Substitutions in a minibinder against a MarR family transcriptional regulator

The site on this target, a winged helix-turn-helix regulator of the MarR family from Actinomycetes, posed a problem of mixed chemistry. A tryptophan and several aliphatic side chains lay along a helix among glutamates and arginines, so that nonpolar surface and charges of both signs had to be accommodated together. All structures and changes in binding described here were computed, not measured.

Target sequence: MTCVNGFPESSLQSLIAEAFDRQTSDLLKYWHDRGHEKLTISHFLNVLRFVSQEGIRPARISELSGISQQGTSLLITELVSLGYVDRTPDPADKRAQVVRWSEKGLAVAWVTETWFRECEKNWRNHLGDQAVEGAFLTLQHVISEGREK

Starting sequence of the 84-residue binder: SEEEEEDEELDELSDEISDFLAQLVENEDPDLGYWEEFLDAAEEAKRKLEEAEEDDEDAEEMLYYLERLIELVRKRIERAEERE

Backbone model:
């Protein structure tokens, strides 16, 4: 990589943004090639990456994504309509609901997790474990500071 | 090495499983042989994931989804066999 005028082209923040754009575009293509043509980056960013084994409350999704509860509810409703997630009663408090993977959603969850594993394996093969662990430490630190607020 | 070859086998099984699951999205109802091939690949991948290190969080996550998918497909096979 050559620097323009002898300086780096971008800051680490800019590299994070560019890497994010590349990774999310690649994930979207991976999904679309496997029949998930109506899924979008917004679905991933704001809802799907937070869905877990135990299910997750919509309010927690809103908190983690940083978008409004109204915006979160609209995305969840769309994903329910597309058949990727379900709203079910929370076993711990039946007055509340959690978002869980549907049957179709389990396929997306598997495909996504497989892709994550393959990407990380490729990075470790090319860069070595120490470099990848350094990136994890940096990104986890940044994320942790944000949540302290 | 032997570890690298086992990882490559799991990768190939994982891709094969992902391709089988494409039929789930398309809502096509392939014959029982198709789902039985899925189960063969999925059970082999499950065995390899179960042999992963205790602290391999990626393997644990994949195993969770895989077990649910195996359960789903077995129910589809059972329903299809009852209709015949």
């Amino acid at each position: 990589m050559t620097c323009v005028n002898g300086f780096p082209e971008s800051s680490l923040q800019s590299l994070i943004a560019e890497a994010f754009d590349r990774q999310t575009s690649d994930l979207l293509k991976y999904w679309h090639d496997r029949g998930h043509e109506k899924l979008t980056i917004s679905h991933f960013l704001n809802v799907l990456r937070f869905v877990s084994q135990e299910g997750i409350r919509p309010a927690r999704i809103s908190e983690l994504s940083g978008i409004s509860q109204q915006g979160t509810s609209l995305l969840i409703t769309e994903l329910v309509s597309l058949g990727y997630v379900d709203r079910t009663p929370d076993p711990a408090d039946k007055r509340a609901q959690v978002v869980r993977w549907s049957e179709k959603g389990l396929a997306v969850a598997w495909v996504t997790e497989t892709w994550f594993r393959e990407c990380e394996k490729n990075w470790r093969n090319h860069l070595g474990d120490q470099a990848v662990e350094g990136a994890f430490l940096t990104l986890q630190h940044v994320i942790s500071e944000g949540r302290e607020k | 090495s032997e570890e690298e070859e086992e990882d490559e086998e799991l990768d190939e099984l994982s891709d094969e499983i992902s391709d089988f699951l494409a039929q789930l999205v398309e809502n096509e109802d392939p014959d029982l042989g198709y789902w039985e091939e899925f189960l063969d690949a999925a059970e082999e991948a499950k065995r390899k994931l179960e042999e992963a290190e205790e602290d391999d969080e990626d393997a644990e996550e994949m195993l969770y989804y895989l077990e649910r998918l195996i359960e789903l497909v077995r129910k589809r096979i059972e329903r299809a066999e009852e209709r015949e």

The binder faced the site with its first and third helices. Below, residues belong to the binder unless assigned to the target. Each variant was built from and compared with the reference, the best design up to that point.

Trial 1. With glutamine in place of Ile17, threonine in place of Ala22, valine in place of Leu66 and glutamate in place of Arg76, much predicted affinity was lost. No reliable complex emerged. Ile17 and Leu66 had rested against target Trp110, Arg76 had paired with target Glu103, and Ala22 had only grazed target Arg34. Poorer nonpolar packing and charge reversal were both plausible causes.

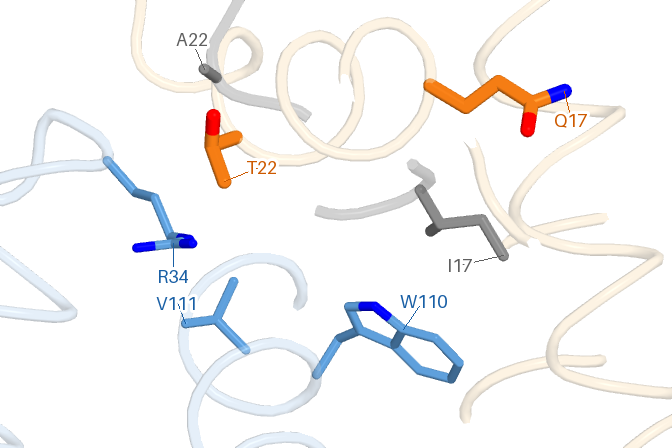
Gln17 and Thr22, overlaid on the earlier pose, near target Arg34, Trp110 and Val111, with old side chains gray, new ones orange and target residues blue. Each close-up shows one of several predicted models, with close polar atoms joined by dashes; the text follows the consensus of the predictions, so the two can differ.

Trial 2. Serine in place of Tyr64 decreased predicted affinity relative to the reference. The tyrosine had lain against target Gln53 and hydrogen-bonded to its backbone. Serine, apparently too short for either role, scarcely reached it, and neighbouring Tyr65 lost contact with target Trp110.

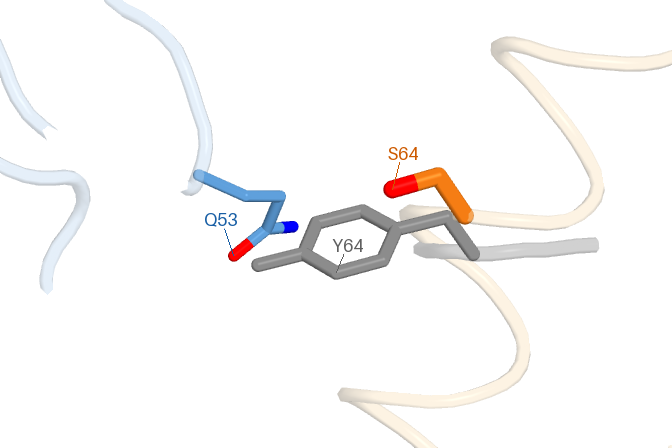
Serine in place of Tyr64, beside target Gln53.

Trial 3. For the variant with glutamate in place of Asp58, arginine in place of Glu61, glycine in place of Arg68 and phenylalanine in place of Leu72, predicted binding improved. Positions 58 and 61 had both set acids near target Glu113. Now Arg61 formed a salt bridge with it, and Glu58 replaced Asp56 as a partner of target Arg117. Phe72 extended its position's contact from target Glu103 to Ser102 and Leu106, while Gly68 largely withdrew from that leucine. Charge matching and broader packing may both have helped, but no substitution was isolated. This variant became the reference.

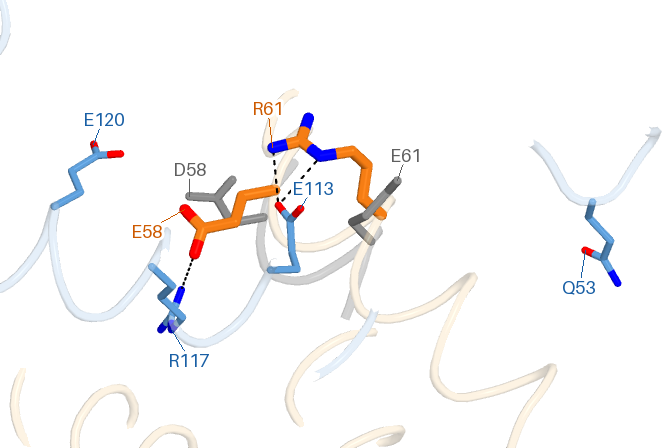
Glutamate in place of Asp58 and arginine in place of Glu61, with target Gln53, Glu113, Arg117 and Glu120.

Trial 4. Carrying arginine in place of Tyr65, the binder was predicted to engage the target far less readily. The ring in the third helix had covered target Ala109, Trp110 and Glu113, and without it no dependable pose was found. A flexible, charged chain presumably suited this largely nonpolar patch poorly, despite the nearby acid.

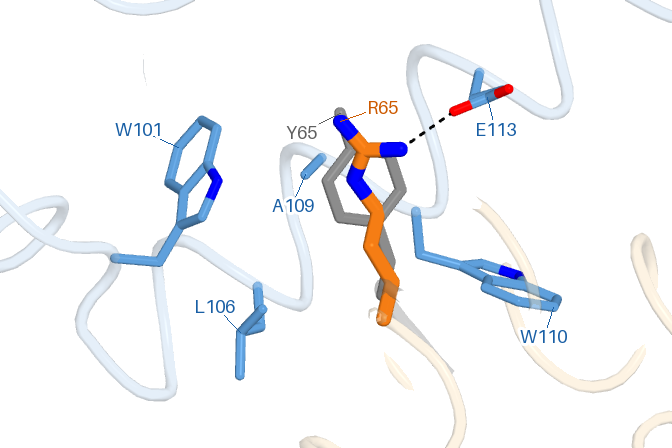
Arginine in place of Tyr65, with target Trp101, Leu106, Ala109, Trp110 and Glu113.

Trial 5. The variant with asparagine in place of Ser18 was improved in modelled binding and became the reference. Asparagine kept the hydrogen bond to target Trp110, added another to target Thr114 and touched target Val111, probably through the longer reach of its amide.

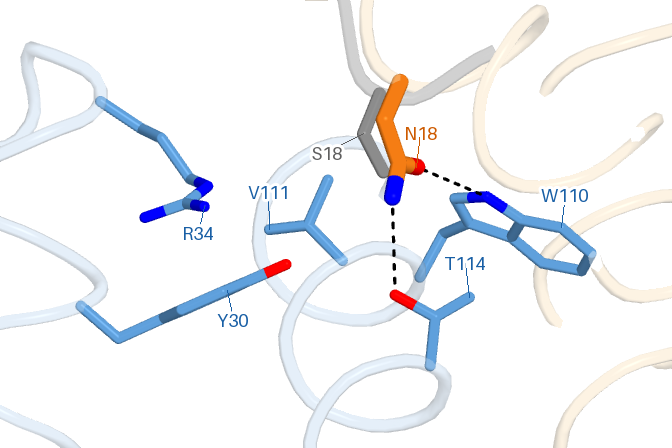
Asparagine in place of Ser18, with target Trp110, Val111 and Thr114.

Trial 6. As a result of asparagine in place of Asp11, isoleucine in place of Tyr64, aspartate in place of Tyr65 and glutamine in place of Phe72, predicted affinity fell steeply. The complex could not be modelled with confidence. The substitutions removed the acid paired with target Arg117 and Lys121, along with aromatic rings covering target Gln53, Trp110 and Leu106. Their separate costs were unresolved.

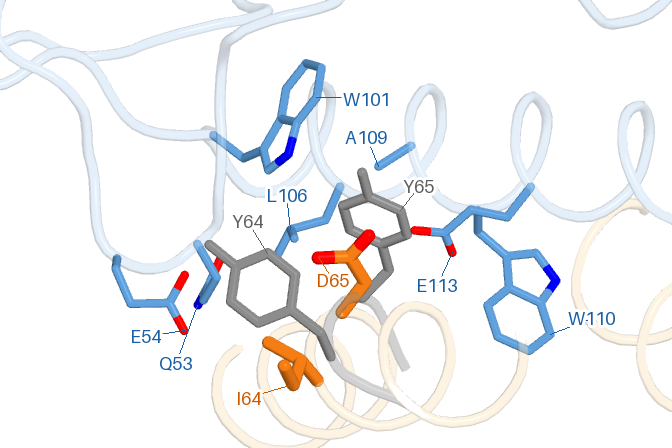
Aspartate in place of Tyr65 and isoleucine in place of Tyr64, with target Gln53, Trp101, Trp110 and Glu113.

Trial 7. Lysine in place of Ser14 greatly decreased computed affinity. The small serine had only brushed target Trp110 and Thr114. Lysine pressed against the threonine but brought positive charge close to target Arg117, whose salt bridges with binder Asp7 and Asp11 disappeared. Repulsion likely outweighed the added contact.

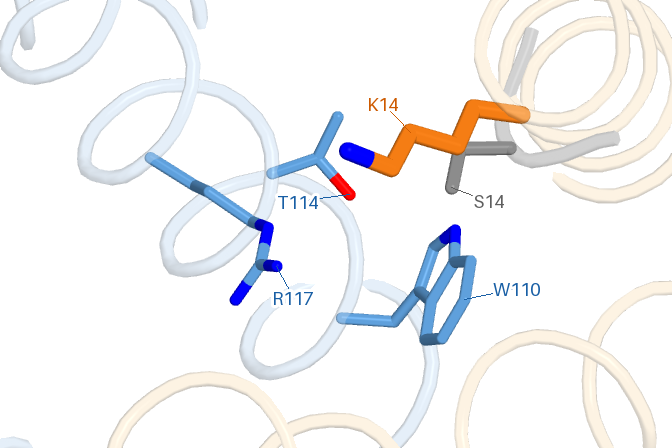
Lysine in place of Ser14, with target Trp110, Thr114 and Arg117.

Trial 8. For glutamine in place of Met62, predicted binding deteriorated sharply. Methionine had nestled against target Trp110, Glu113 and Arg117. Glutamine still met the tryptophan and hydrogen-bonded to the arginine, but Asn18 lost its contacts with target Val111 and Thr114. The new bond seemingly did not compensate for putting a polar group on a nonpolar surface.

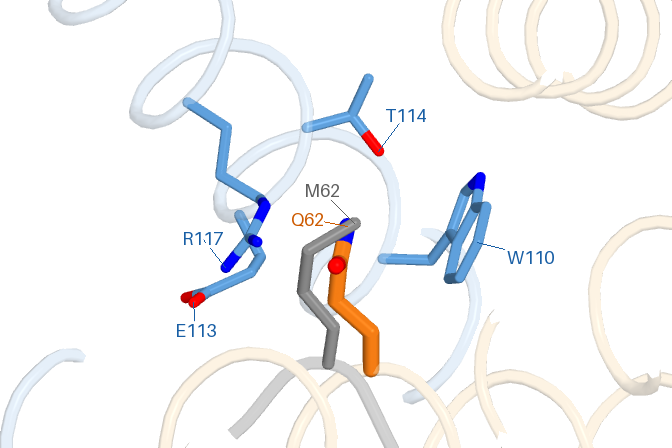
Glutamine in place of Met62, with target Trp110, Glu113, Thr114 and Arg117.

Trial 9. Given isoleucine in place of Leu69, the binder was expected to bind more readily, and it became the reference. Local contacts did not explain this: leucine had met target Leu106, Ala107 and Trp110, whereas isoleucine only skimmed Leu106. The binder shifted, however, bringing Ser14 and Arg61 onto target Trp110 and Leu21 onto target Leu106, while Asp7 and Asp11 lost their salt bridges. The branched side chain may have favored a better overall seating.

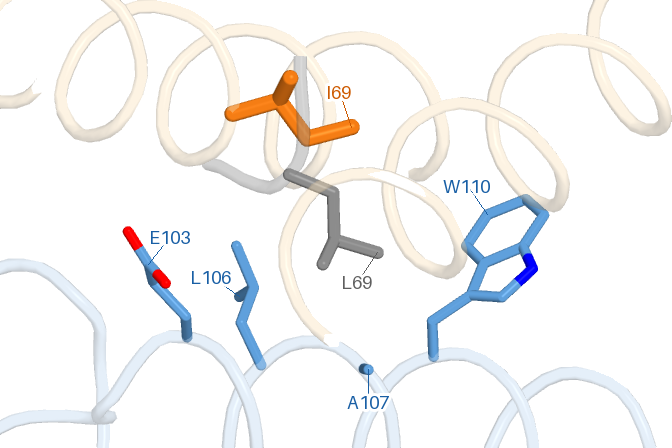
Isoleucine in place of Leu69, with target Glu103, Leu106, Ala107 and Trp110.

Trial 10. On the new reference, the variant with glutamine in place of Met62 was severely impaired in modelled binding. Methionine had still lain against target Trp110, and glutamine yielded no credible pose, again suggesting a need for nonpolar contact here.

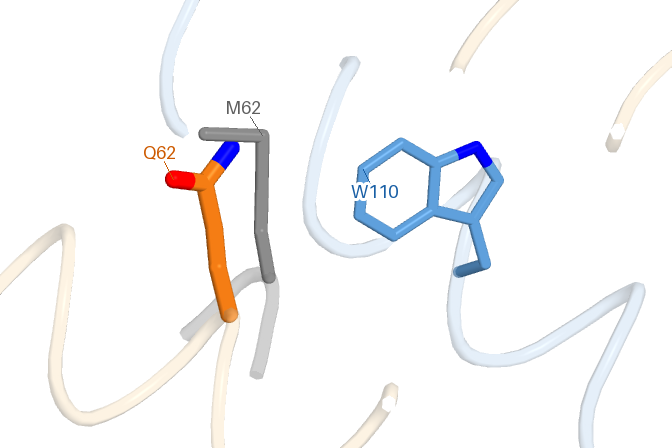
Glutamine in place of Met62, overlaid on the earlier pose, with target Trp110.

Trial 11. With serine in place of Glu12, predicted affinity was neither appreciably gained nor lost. Neither side chain made lasting contact with the target, and the reference was retained.

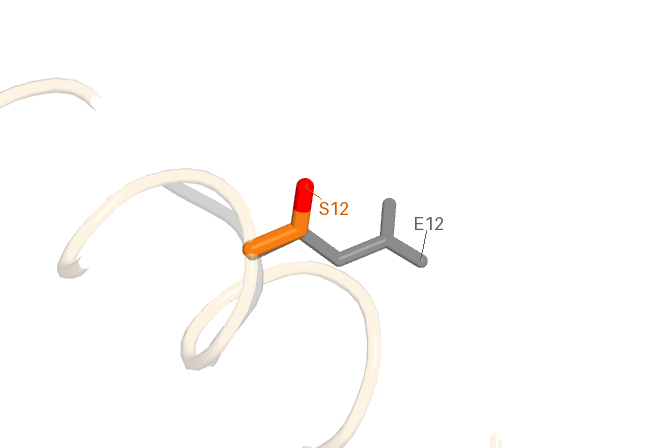
Serine in place of Glu12, with no target residue near enough to draw.

Trial 12. Histidine in place of Leu24, alanine in place of Tyr65, lysine in place of Ile69 and asparagine in place of Phe72 together lowered predicted affinity drastically. No trustworthy complex was obtained. Tyr65 had covered target Leu106, Ala109 and Trp110 and hydrogen-bonded to target Glu113 and the Ala109 backbone. The other original side chains had lain at target Glu103 or Leu106, so collective loss of packing was a likely cause.

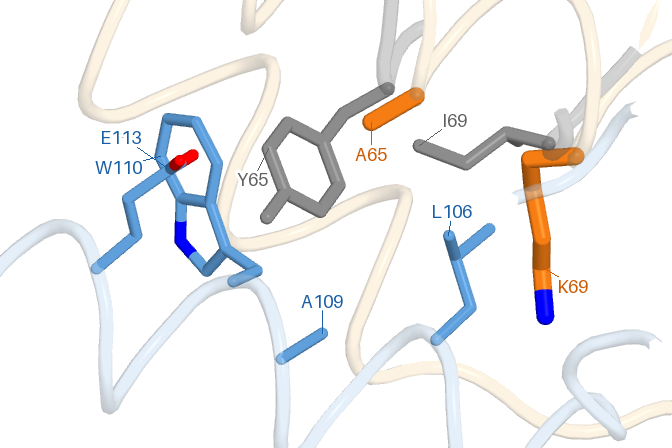
Alanine in place of Tyr65 and lysine in place of Ile69, overlaid on the earlier pose, with target Leu106, Ala109, Trp110 and Glu113.

Trial 13. For valine in place of Leu21, glutamine in place of Glu57, asparagine in place of Arg61 and leucine in place of Phe72, computed binding deteriorated greatly. In a shifted pose, Val21 retained only target Ala107, Leu72 retained only target Glu103, and Gln57 made no stable contact. Asn61 offered target Glu113 a hydrogen bond instead of a salt bridge and no longer reached target Trp110. The losses may have accumulated.

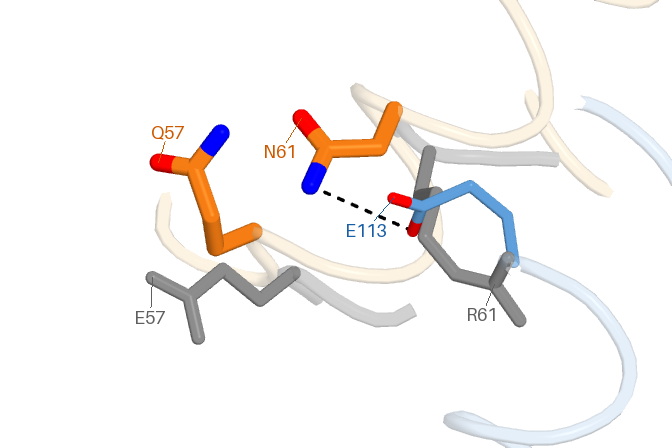
Asparagine in place of Arg61 and glutamine in place of Glu57, with target Glu113 and the old binder overlaid on the new pose.

Trial 14. Bearing glutamate in place of Asp19, the binder was predicted to bind much as before. The charge was conserved and neither acid steadily engaged the target. The substitution was not carried forward.

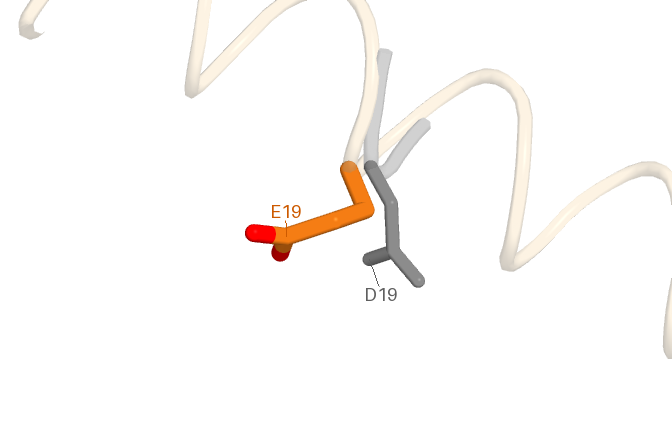
Glutamate in place of Asp19, with no target residue near enough to draw.

Trial 15. The variant with serine in place of Asn18, arginine in place of Glu57, proline in place of Gly68 and glutamate in place of Arg76 was heavily impaired in predicted binding. New contacts did form: Ser18 with target Trp110, Arg57 with target Glu133 and Phe136, and Pro68 with target Gln53 and Leu106. However, the salt bridge from position 76 to target Glu103 vanished, Arg57 approached the like-charged target Arg124, and proline may have strained the third helix.

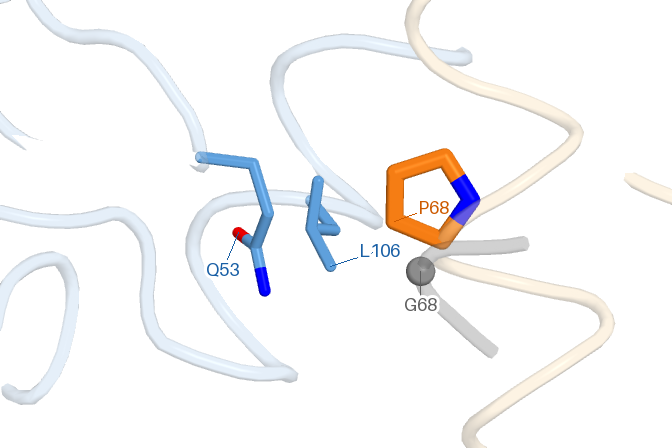
Proline in place of Gly68, with target Gln53 and Leu106.

Trial 16. With glycine in place of Asn18, alanine in place of Leu21, valine in place of Glu57 and tyrosine in place of Glu58, predicted affinity was essentially unchanged, and the reference stood. Asn18 and Glu57 had been making only marginal contact. Ala21 gave up target Leu106 and Trp110, and Tyr58 lay against target Arg117 without the former salt bridge. New contacts from Tyr64 to target Glu54 and Trp101 may have offset these losses.

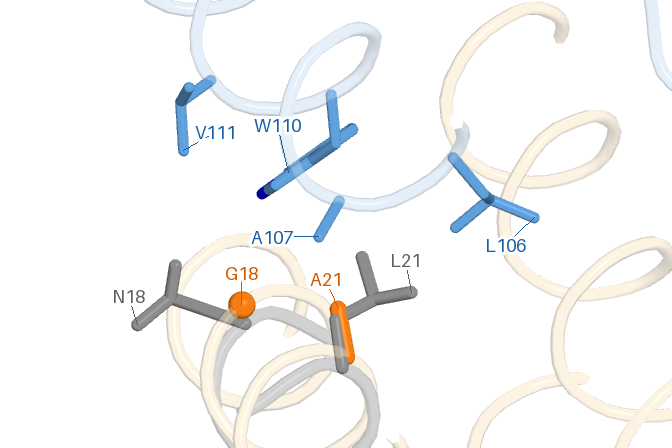
Alanine in place of Leu21 and glycine in place of Asn18, with target Leu106, Ala107, Trp110 and Val111.

Trial 17. Alanine in place of Glu82 gave a computed affinity that roughly matched the reference and was not adopted. This position near the chain's end had no persistent target contact with either side chain.

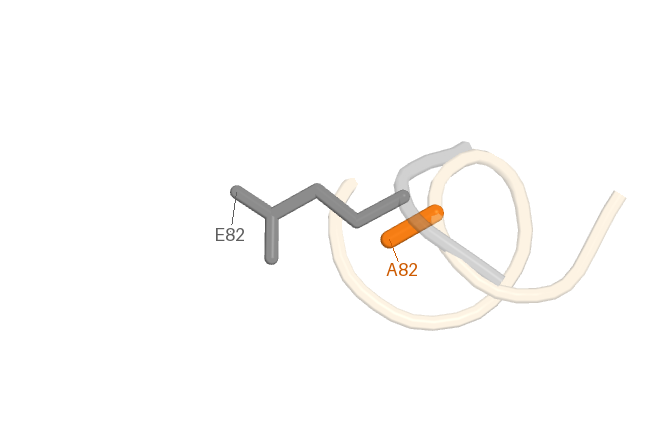
Alanine in place of Glu82, with no target residue near enough to draw.

Trial 18. For isoleucine in place of Arg76, predicted binding deteriorated markedly. The salt bridge to target Glu103 disappeared and the binder shifted, drawing Ser14 and Arg61 off target Trp110 and Leu21 off target Leu106. The ion pair had probably helped anchor the pose.

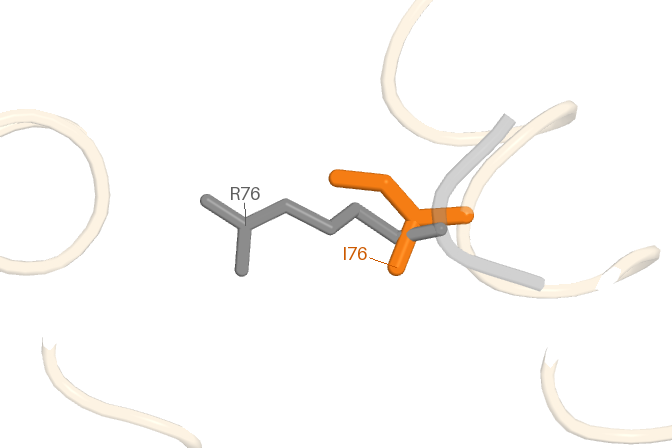
Isoleucine in place of Arg76, with the old binder overlaid on the new pose and no target residue near enough to draw.

The best design was that of trial 9, which combined Asn18, Glu58, Arg61, Gly68, Ile69 and Phe72. Its interface was modelled with confidence, and it was predicted to bind far better than the starting design.

Final sequence: SEEEEEDEELDELSDEINDFLAQLVENEDPDLGYWEEFLDAAEEAKRKLEEAEEDDEEAERMLYYLEGIIEFVRKRIERAEERE

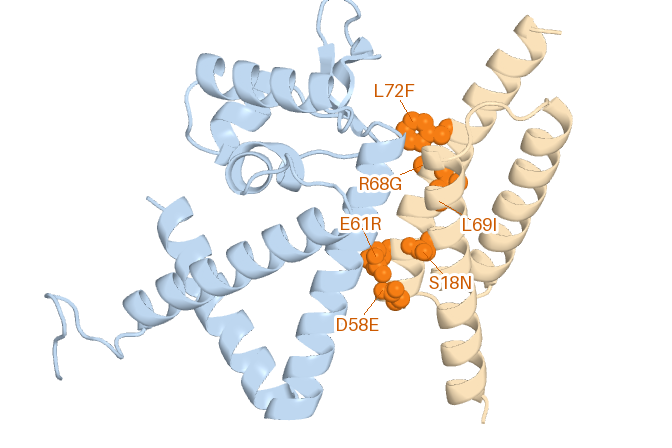
The final complex, with the target pale blue, the binder pale orange and side chains that differ from the start as orange spheres.

The predictions favored largely nonpolar cover over target Trp110 and Leu106, bordered by complementary charges. Single substitutions gave the clearest support to Met62 and Tyr65 against the tryptophan, Tyr64 against target Gln53, Arg76 opposite target Glu103 and a small, uncharged residue at position 14. Isoleucine was preferred to leucine at 69. Asparagine was preferred to serine at 18, although its hydrogen bonds faded once the pose shifted.

Arg61 opposite target Glu113, Glu58 opposite target Arg117 and Phe72 over target Leu106 were supported only as part of a group. Ile17 and Leu21 completed the nonpolar cover, but Leu21 and Glu58 could be replaced within one combination, and positions 12, 19 and 82 tolerated the substitutions tried. The predictions argued against a polar amide at 62, positive charge at 14, loss of either tyrosine ring and removal of the basic side chain at 76.